# Designing a nanobody against a Rhizomicrobium anti-anti-sigma factor

The starting design was a 120-residue nanobody set against a helical surface of an anti-anti-sigma regulatory factor from Rhizomicrobium. All structures and outcomes here came from computation, so they are plausible predictions that remain unmeasured.

Target sequence, possibly a single domain: MDEQVTLPPVADLTEAGPLKDRFLQAISSGTSLTVDASAVQRVSSPCLQVLVAGKQSFAKAGGASLTITDPSEAFRETASVLGLLDALELGK

Starting nanobody: QVQLQESGGGLVQAGGSLRLSCAASGSISSIDIMGWYRQAPGKQRELVAHSLSNGKTHYADSVKGRFTISRDNAKNTVYLQMNSLKPEDTAVYYCNAFILGPNFSLNVYWGQGTQVTVSS

The predicted pose of the binder on its target:
């Protein structure tokens, strides 16, 4: 079973608290979490770093994954400029 | 820097009960998830139960209705009440803890394990 969280149009560190809660819930139940980035118009570098760290933490917990889906052009472009496409598994 | 100390394991007859305890020690402010895993010889380690600091719990299907996890956050201690024990519950039971830091890096801690043996 997968759970989903949707990033808001402006995604910055204000998302950290809600994301932590969702990460812990998914990790505790062994459930994969998808992050829908289709609505993102602007994303901060710290928010991207949280997502990178989250992917690593899900892998460390085992049994489940964190996946970013439907990244908007703005999301992908910011990740590209910051060199994070591979870490986020968005390298195409 | 978190140490986990388990107690309460032992030998019990089928249908019996045991209560496991796991106390966290060391310099911690809170632990996000505490729980129990178990591993029988030749089998993969499996989740038994998790208790989140917000009060939510999760159980493996094989133990639902028979096992109850509880947490005393002030003492950083988790308990596992195991009722209606069956021979297939025989395993080494490991306490574990997850702490998701502010940088979203996960820290994982394990106890040394305590043997539970259920005889038929």
């Amino acid at each position: 079973m997968d759970e989903q969280v949707t990033l808001p149009p402006v995604a910055d560190l204000t998302e950290a608290g809600p994301l932590k809660d969702r990460f812990l819930q998914a990790i505790s139940s062994g459930t994969s979490l998808t992050v829908d980035a289709s609505a993102v118009q602007r994303v901060s570098s710290p928010c991207l770093q949280v997502l990178v760290a989250g992917k690593q933490s899900f892998a460390k917990a085992g049994g489940a994954s964190l996946t970013i889906t439907d990244p908007s052009e703005a999301f992908r472009e910011t990740a590209s400029v910051l060199g994070l496409l591979d870490a986020l598994e968005l390298g195409k | 820097q978190v140490q986990l100390q388990e107690s309460g394991g032992g030998l019990v007859q089928a249908g019996g009960s045991l209560r496991l305890s796991c106390a966290a020690s060391g310099s911690i402010s809170s632990i996000d998830i505490m729980g129990w895993y178990r591993q029988a010889p030749g089998k993969q380690r499996e989740l038994v139960a998790h208790s989140l600091s917000n009060g939510k719990t999760h159980y493996a299907d094989s133990v639902k209705g028979r096992f109850t996890i509880s947490r005393d956050n002030a003492k950083n201690t988790v308990y596992l009440q195991m009722n209606s024990l069956k021979p297939e519950d025989t395993a080494v039971y490991y306490c574990n803890a997850f702490i998701l830091g502010p940088n979203f890096s996960l820290n994982v801690y394990w106890g040394q394990g305590t043997q539970v043996t259920v005889s038929s």

Numbering runs sequentially along each chain rather than by an antibody scheme, and substitutions always refer to the binder.

The binder's CDR1 (Asp32, Ile33) and CDR2 (His50, Leu52, His58) covered target Leu24, Ile27, Ser28 and Ser29. In CDR3, Phe98 met target Ile27, Leu100 lay against target Lys20, Phe23 and Leu24, and Phe104 reached target Ala16, Leu19, Lys20, Phe23 and Val50. Further along, Leu106 rested on target Ser57 and Ala61, and Val108 on target Lys60. The loop's backbone hydrogen-bonded to target Lys20, Ser57 and Lys60. This design was the first lead.

## Trial 1. I33L, F104L

There was reason to expect that I33L with F104L would make binding much weaker. In CDR1, Leu33 kept target Ser28 but lost Leu24 and Ile27. In CDR3, Leu104 lost target Ala16 and Phe23, plausibly because leucine covers less surface than an aromatic ring. Either loss could have mattered.

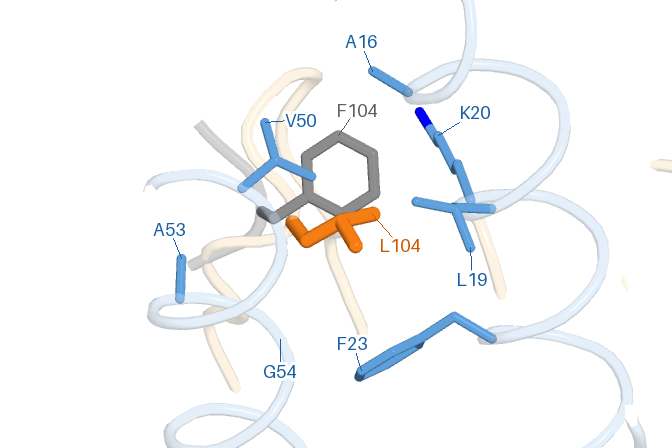
F104L beside target Leu19, Phe23 and Val50, with the old side chain gray, the new one orange and target residues blue. Here and below, any dashes link polar atoms that lie close in one sampled model; the discussion ignores those that don't recur across predictions.

## Trial 2. D32T, H58S, F98V, L106I

Under D32T, H58S, F98V and L106I, predicted affinity fell steeply. No reliable placement emerged, so the new contacts were unknown. Valine offers less surface than the Phe98 that had met target Ile27, and serine less than the His58 on target Ser29, but no single cause could be identified.

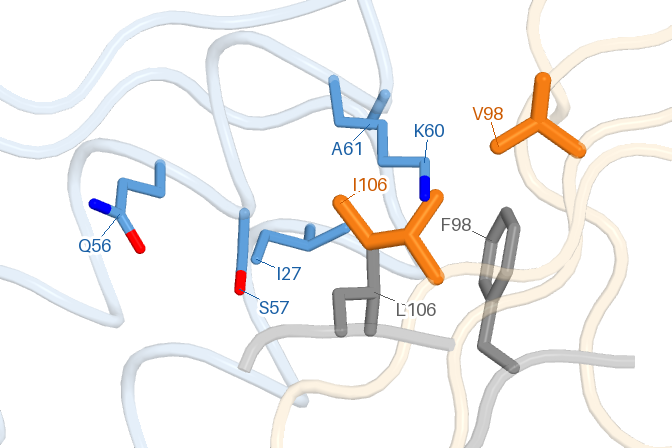
L106I and F98V near target Ile27, Ser57, Lys60 and Ala61.

## Trial 3. D32P, F98S, L100F, N107F

Binding under D32P, F98S, L100F and N107F was predicted to be severely impaired, and the complex was uncertain. Proline may have constrained CDR1 beside target Leu24. In CDR3, a rigid ring replaced the leucine against target Phe23, while the ring on target Ile27 gave way to a small polar group.

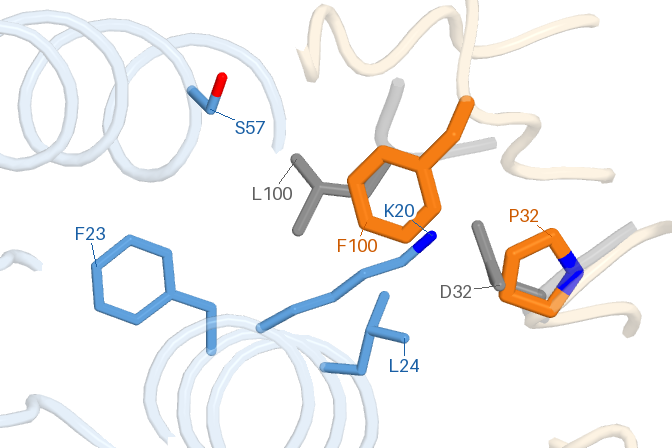
L100F and D32P near target Lys20, Phe23 and Leu24, with the variant overlaid on the earlier pose.

## Trial 4. D32M, H50N, F98V, F104W

The substitutions D32M, H50N, F98V and F104W were expected to weaken binding greatly. The binder found no dependable orientation. Tryptophan might have been too broad for the space Phe104 occupied between target Leu19, Phe23 and Val50, though all three CDRs had changed together.

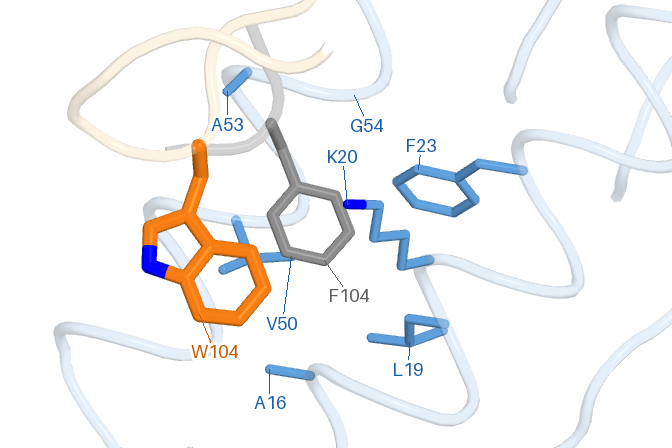
F104W among target Leu19, Phe23 and Val50, superposed on the earlier pose.

## Trial 5. H50S, N103M

With H50S and N103M, computed affinity moved far downward. Ser50 still hydrogen-bonded to the backbone of target Ser28, and Met103 only grazed the target. Elsewhere, binder Leu47 gained contact with target Ser29, while Leu100 lost its hydrogen bond to target Lys20 and its packing on Phe23 and Leu24. This suggested a shift in how the binder sat, despite the retained local bond.

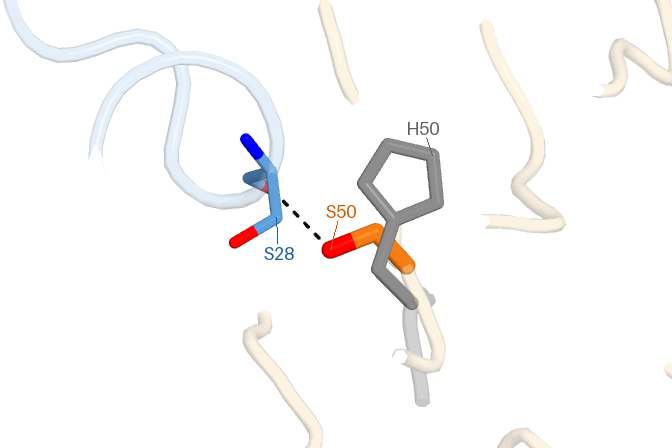
H50S next to target Ser28.

## Trial 6. H58S, L100I, F104Y, L106S

Modelled binding under H58S, L100I, F104Y and L106S was badly impaired, leaving no trustworthy complex. Tyrosine added a hydroxyl where Phe104 had faced mostly nonpolar target residues, and serine removed the leucine covering target Ala61. Both could have been costly, but neither was tested alone.

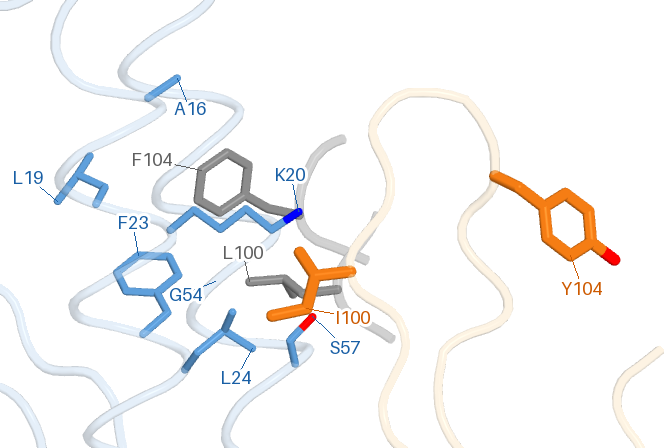
L100I and F104Y near target Lys20, Phe23 and Leu24, overlaid on the earlier pose.

## Trial 7. D32A, F98V, F104H, L106W

There were grounds to expect that D32A, F98V, F104H and L106W would make binding far weaker. The binder could not be placed reliably. Histidine is more polar than the phenylalanine that had met target Val50, and tryptophan may have crowded the helix at target Ser57.

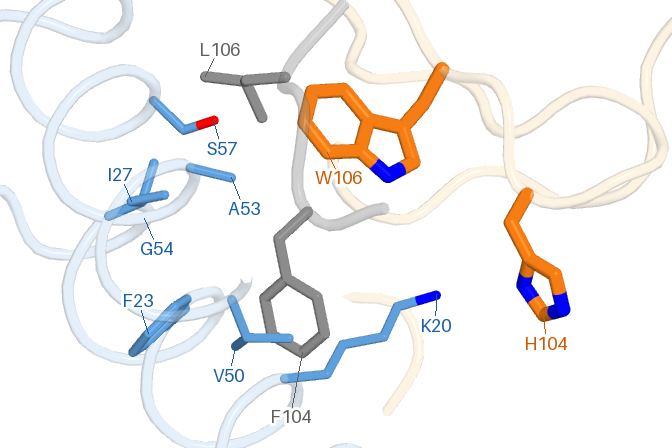
L106W and F104H near target Phe23, Val50 and Ser57, laid over the earlier pose.

## Trial 8. I33M, H50Q, L100F, L106V

Under I33M, H50Q, L100F and L106V, predicted affinity dropped sharply. The original side chains had covered the target from Lys20 to Ser28, along with Ser57 and Ala61. Reshaping them together may have spoiled that fit, but the docking was too uncertain to show how.

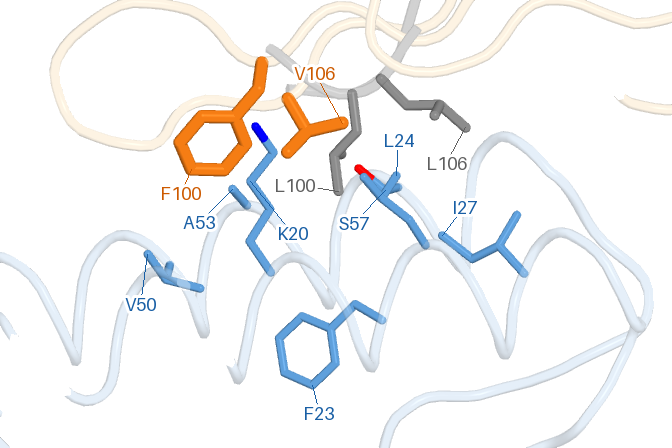
L100F and L106V near target Phe23, Ile27 and Ser57.

## Trial 9. H58F, F98L, L100M, N107D

Binding under H58F, F98L, L100M and N107D was predicted to be roughly preserved. Phe58 spread from target Ser29 onto Gln25 and Ser28, and Met100 kept leucine's contacts. Leu98 only skimmed target Ile27, and Asp107 brushed target Lys60. Gains and losses may have cancelled, and the starting design remained the current lead.

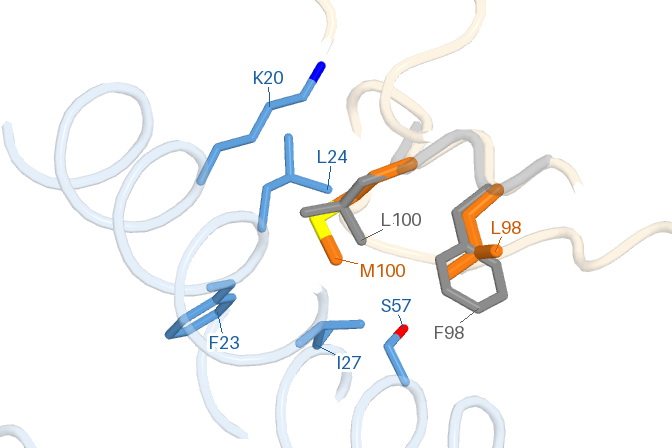
L100M and F98L beside target Phe23, Leu24 and Ile27.

## Trial 10. L100F, L106F

The pair L100F and L106F was expected to make binding much weaker, and it yielded no credible pose. Both leucines had packed on the target while their backbones hydrogen-bonded to it. Larger, stiffer rings might have held CDR3 too far away for those bonds.

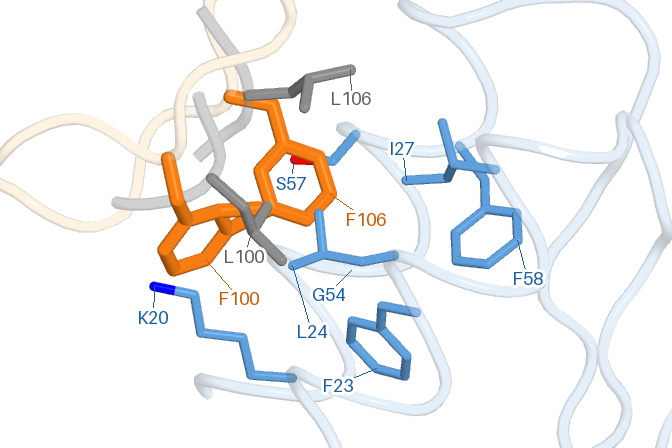
L106F and L100F near target Phe23, Ile27 and Ser57, superposed on the earlier pose.

## Trial 11. H58F, N107D

Under H58F and N107D, predicted affinity moved upward. Phe58 packed on target Ser28 as well as Ser29, whereas Asp107, like the asparagine before it, made no lasting contact. Broader coverage by the ring was a plausible explanation, though an effect of the added charge could not be excluded. Both substitutions entered the current lead.

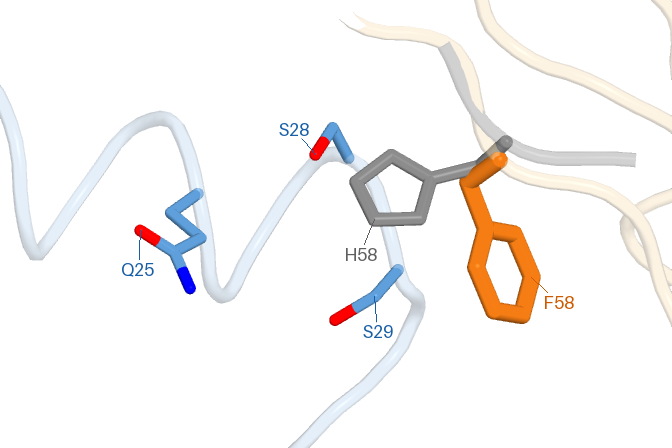
H58F beside target Gln25, Ser28 and Ser29.

## Trial 12. L100M

Binding under L100M was predicted to be improved. Met100 retained the backbone hydrogen bond to target Lys20 and the packing on Lys20, Phe23 and Leu24, while binder Leu106 lost a contact with target Ile27. These contacts did not explain the gain, although a flexible, unbranched side chain may have fitted better. L100M was carried forward.

The current lead now differed from the trial 9 variant only at position 98, implying that F98L had offset the gains there.

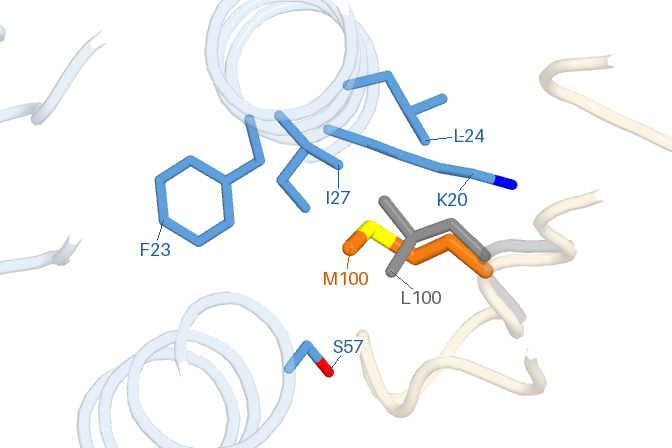
L100M against target Lys20, Phe23 and Leu24.

## Trial 13. H50R

There was reason to expect that H50R would make binding weaker. Arg50 still packed on target Ser28, but its hydrogen bond moved from that residue's backbone to that of target Ile27. Binder Lys56 gained packing on target Gln25. The long, charged side chain apparently suited this spot less well than histidine.

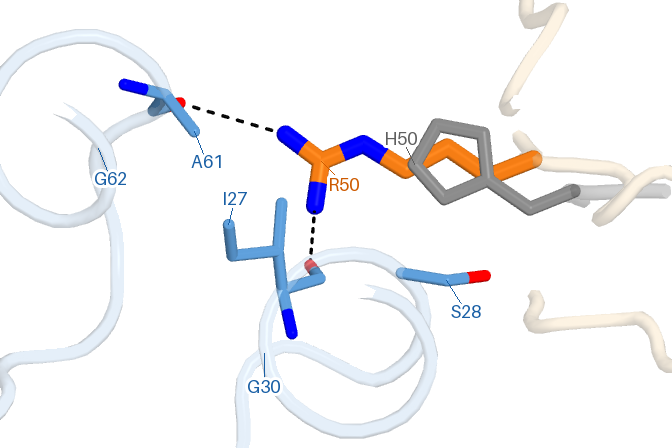
H50R near target Ile27, Ser28 and Gly30.

## Trial 14. H50S, F104W

With H50S and F104W, modelled affinity fell a long way. Trp104 gained target Ala16 but lost Leu19, Phe23 and the backbone hydrogen bond to Ser57. Ser50 kept histidine's contacts, and binder Ile33 gained target Ile27. As in trial 5, binder Leu47 met target Ser29 while position 100 lost target Phe23 and the bond to Lys20. That recurrence implicated H50S without clearing tryptophan.

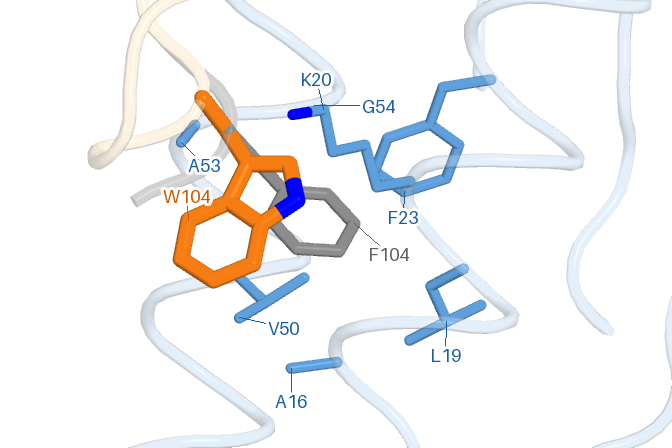
F104W among target Ala16, Lys20, Phe23 and Val50.

## Trial 15. S105P, D107Y

Binding under S105P and D107Y was predicted to be heavily impaired. Old and new residues alike made only glancing contact, position 105 near target Ser57 and position 107 near target Lys60, so contacts explained little. Proline may have strained the backbone between binder Phe104 and Leu106, or the lost negative charge may have mattered.

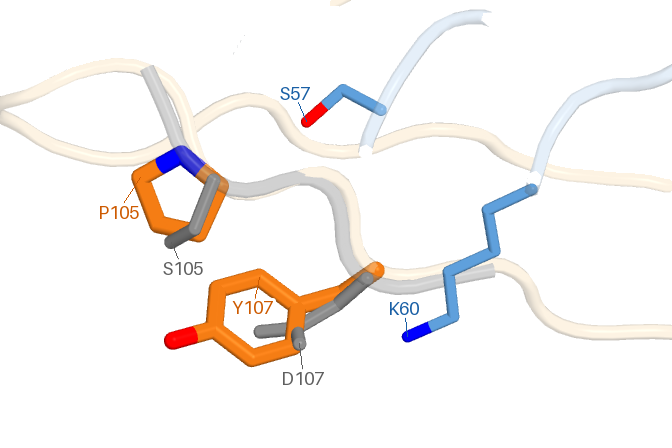
S105P and D107Y near target Ser57 and Lys60.

## Trial 16. G101D

G101D was expected to make binding far weaker. Gly101 had just brushed target Lys20, Asp101 made no persistent contact, and binder Phe104 lost target Leu19. Glycine permits backbone shapes that other residues resist, so in this sequence aspartate may have reshaped CDR3.

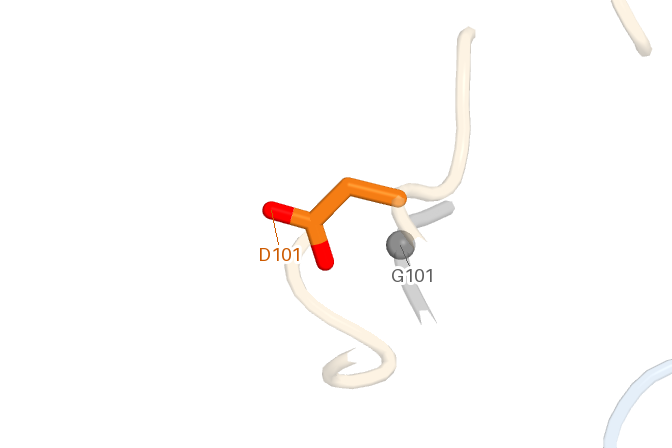
G101D, with no target residue close enough to be drawn.

## Trial 17. K56R, L106N

Under K56R and L106N, computed affinity dropped steeply, and no convincing complex emerged. Binder Lys56 had hydrogen-bonded to target Gln25, and arginine kept its charge. Placing polar asparagine where Leu106 had covered target Ser57 and Ala61 seemed the likelier cause, though it was not isolated.

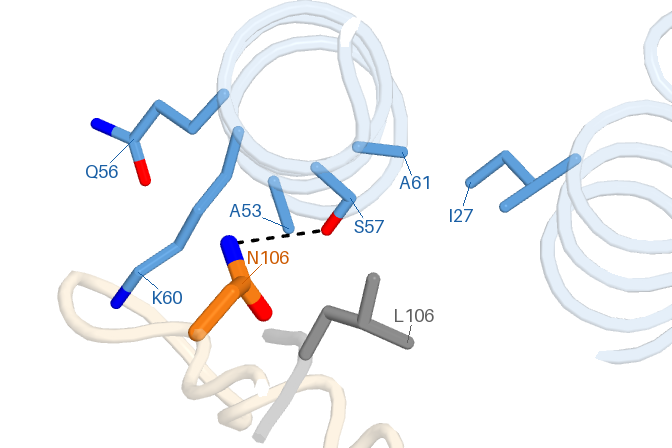
L106N near target Ser57, Lys60 and Ala61.

## Trial 18. K56N, F98R, G101D, V108I

Binding under K56N, F98R, G101D and V108I was predicted to be improved. Asn56 kept the hydrogen bond to target Gln25, and Ile108 still packed on target Lys60. Arg98 only skimmed target Ile27 and Ala61, where phenylalanine had packed, so that packing was evidently dispensable here. Asp101 again made no lasting contact, but binder Asp32 gained a salt bridge with target Lys20.

That bridge may have helped, though no one substitution could take credit. G101D, harmful alone in the predictions, was accommodated in this combination. All four substitutions were kept.

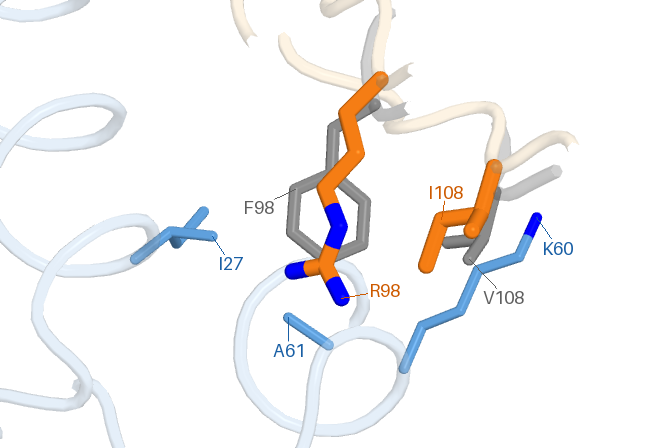
F98R and V108I near target Ile27, Lys60 and Ala61.

## The final design

The trial 18 design was the best overall, carrying K56N, H58F, F98R, L100M, G101D, N107D and V108I. It was predicted to bind far better than the start, with a confidently modelled interface.

Final sequence: QVQLQESGGGLVQAGGSLRLSCAASGSISSIDIMGWYRQAPGKQRELVAHSLSNGNTFYADSVKGRFTISRDNAKNTVYLQMNSLKPEDTAVYYCNARIMDPNFSLDIYWGQGTQVTVSS

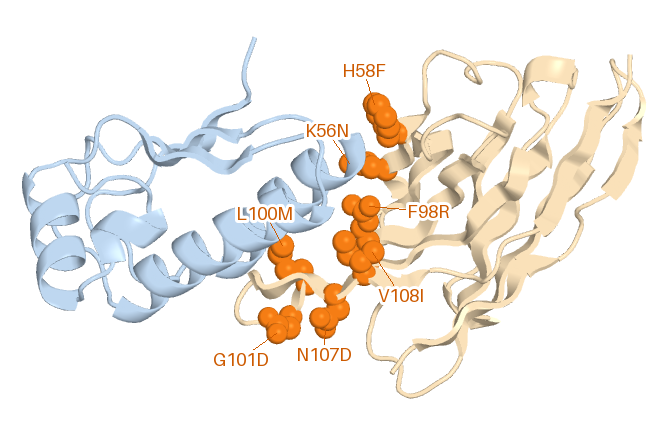
The final complex, with the target pale blue, the binder pale orange and side chains that differ from the start as orange spheres.

## What this target wants from a binder

The predictions favored nonpolar CDR3 side chains on the target's helices, backed by main-chain hydrogen bonds to target Lys20, Ser57 and Lys60. Binder position 100 preferred methionine to leucine against target Phe23 and Leu24. The best designs retained Phe104 against target Leu19, Phe23 and Val50, and Leu106 over target Ser57 and Ala61. Every variant altering either fared poorly, though always with other changes present. Valine or isoleucine served at position 108 against target Lys60.

Around this core, the favored binder had acidic Asp32 pairing with target Lys20, Ile33 on target Leu24, and His50 bonding to the backbone of target Ser28. Leu52 and Phe58 covered the neighboring surface, with a polar residue at position 56 reaching target Gln25.

The predictions argued against arginine at position 50 and, in the setting tested, leucine at 98. With less certainty, they disfavored serine at 50, rings at 100 or 106, polar residues at 106, and proline at 105. They supported Asp101 only alongside its companion substitutions.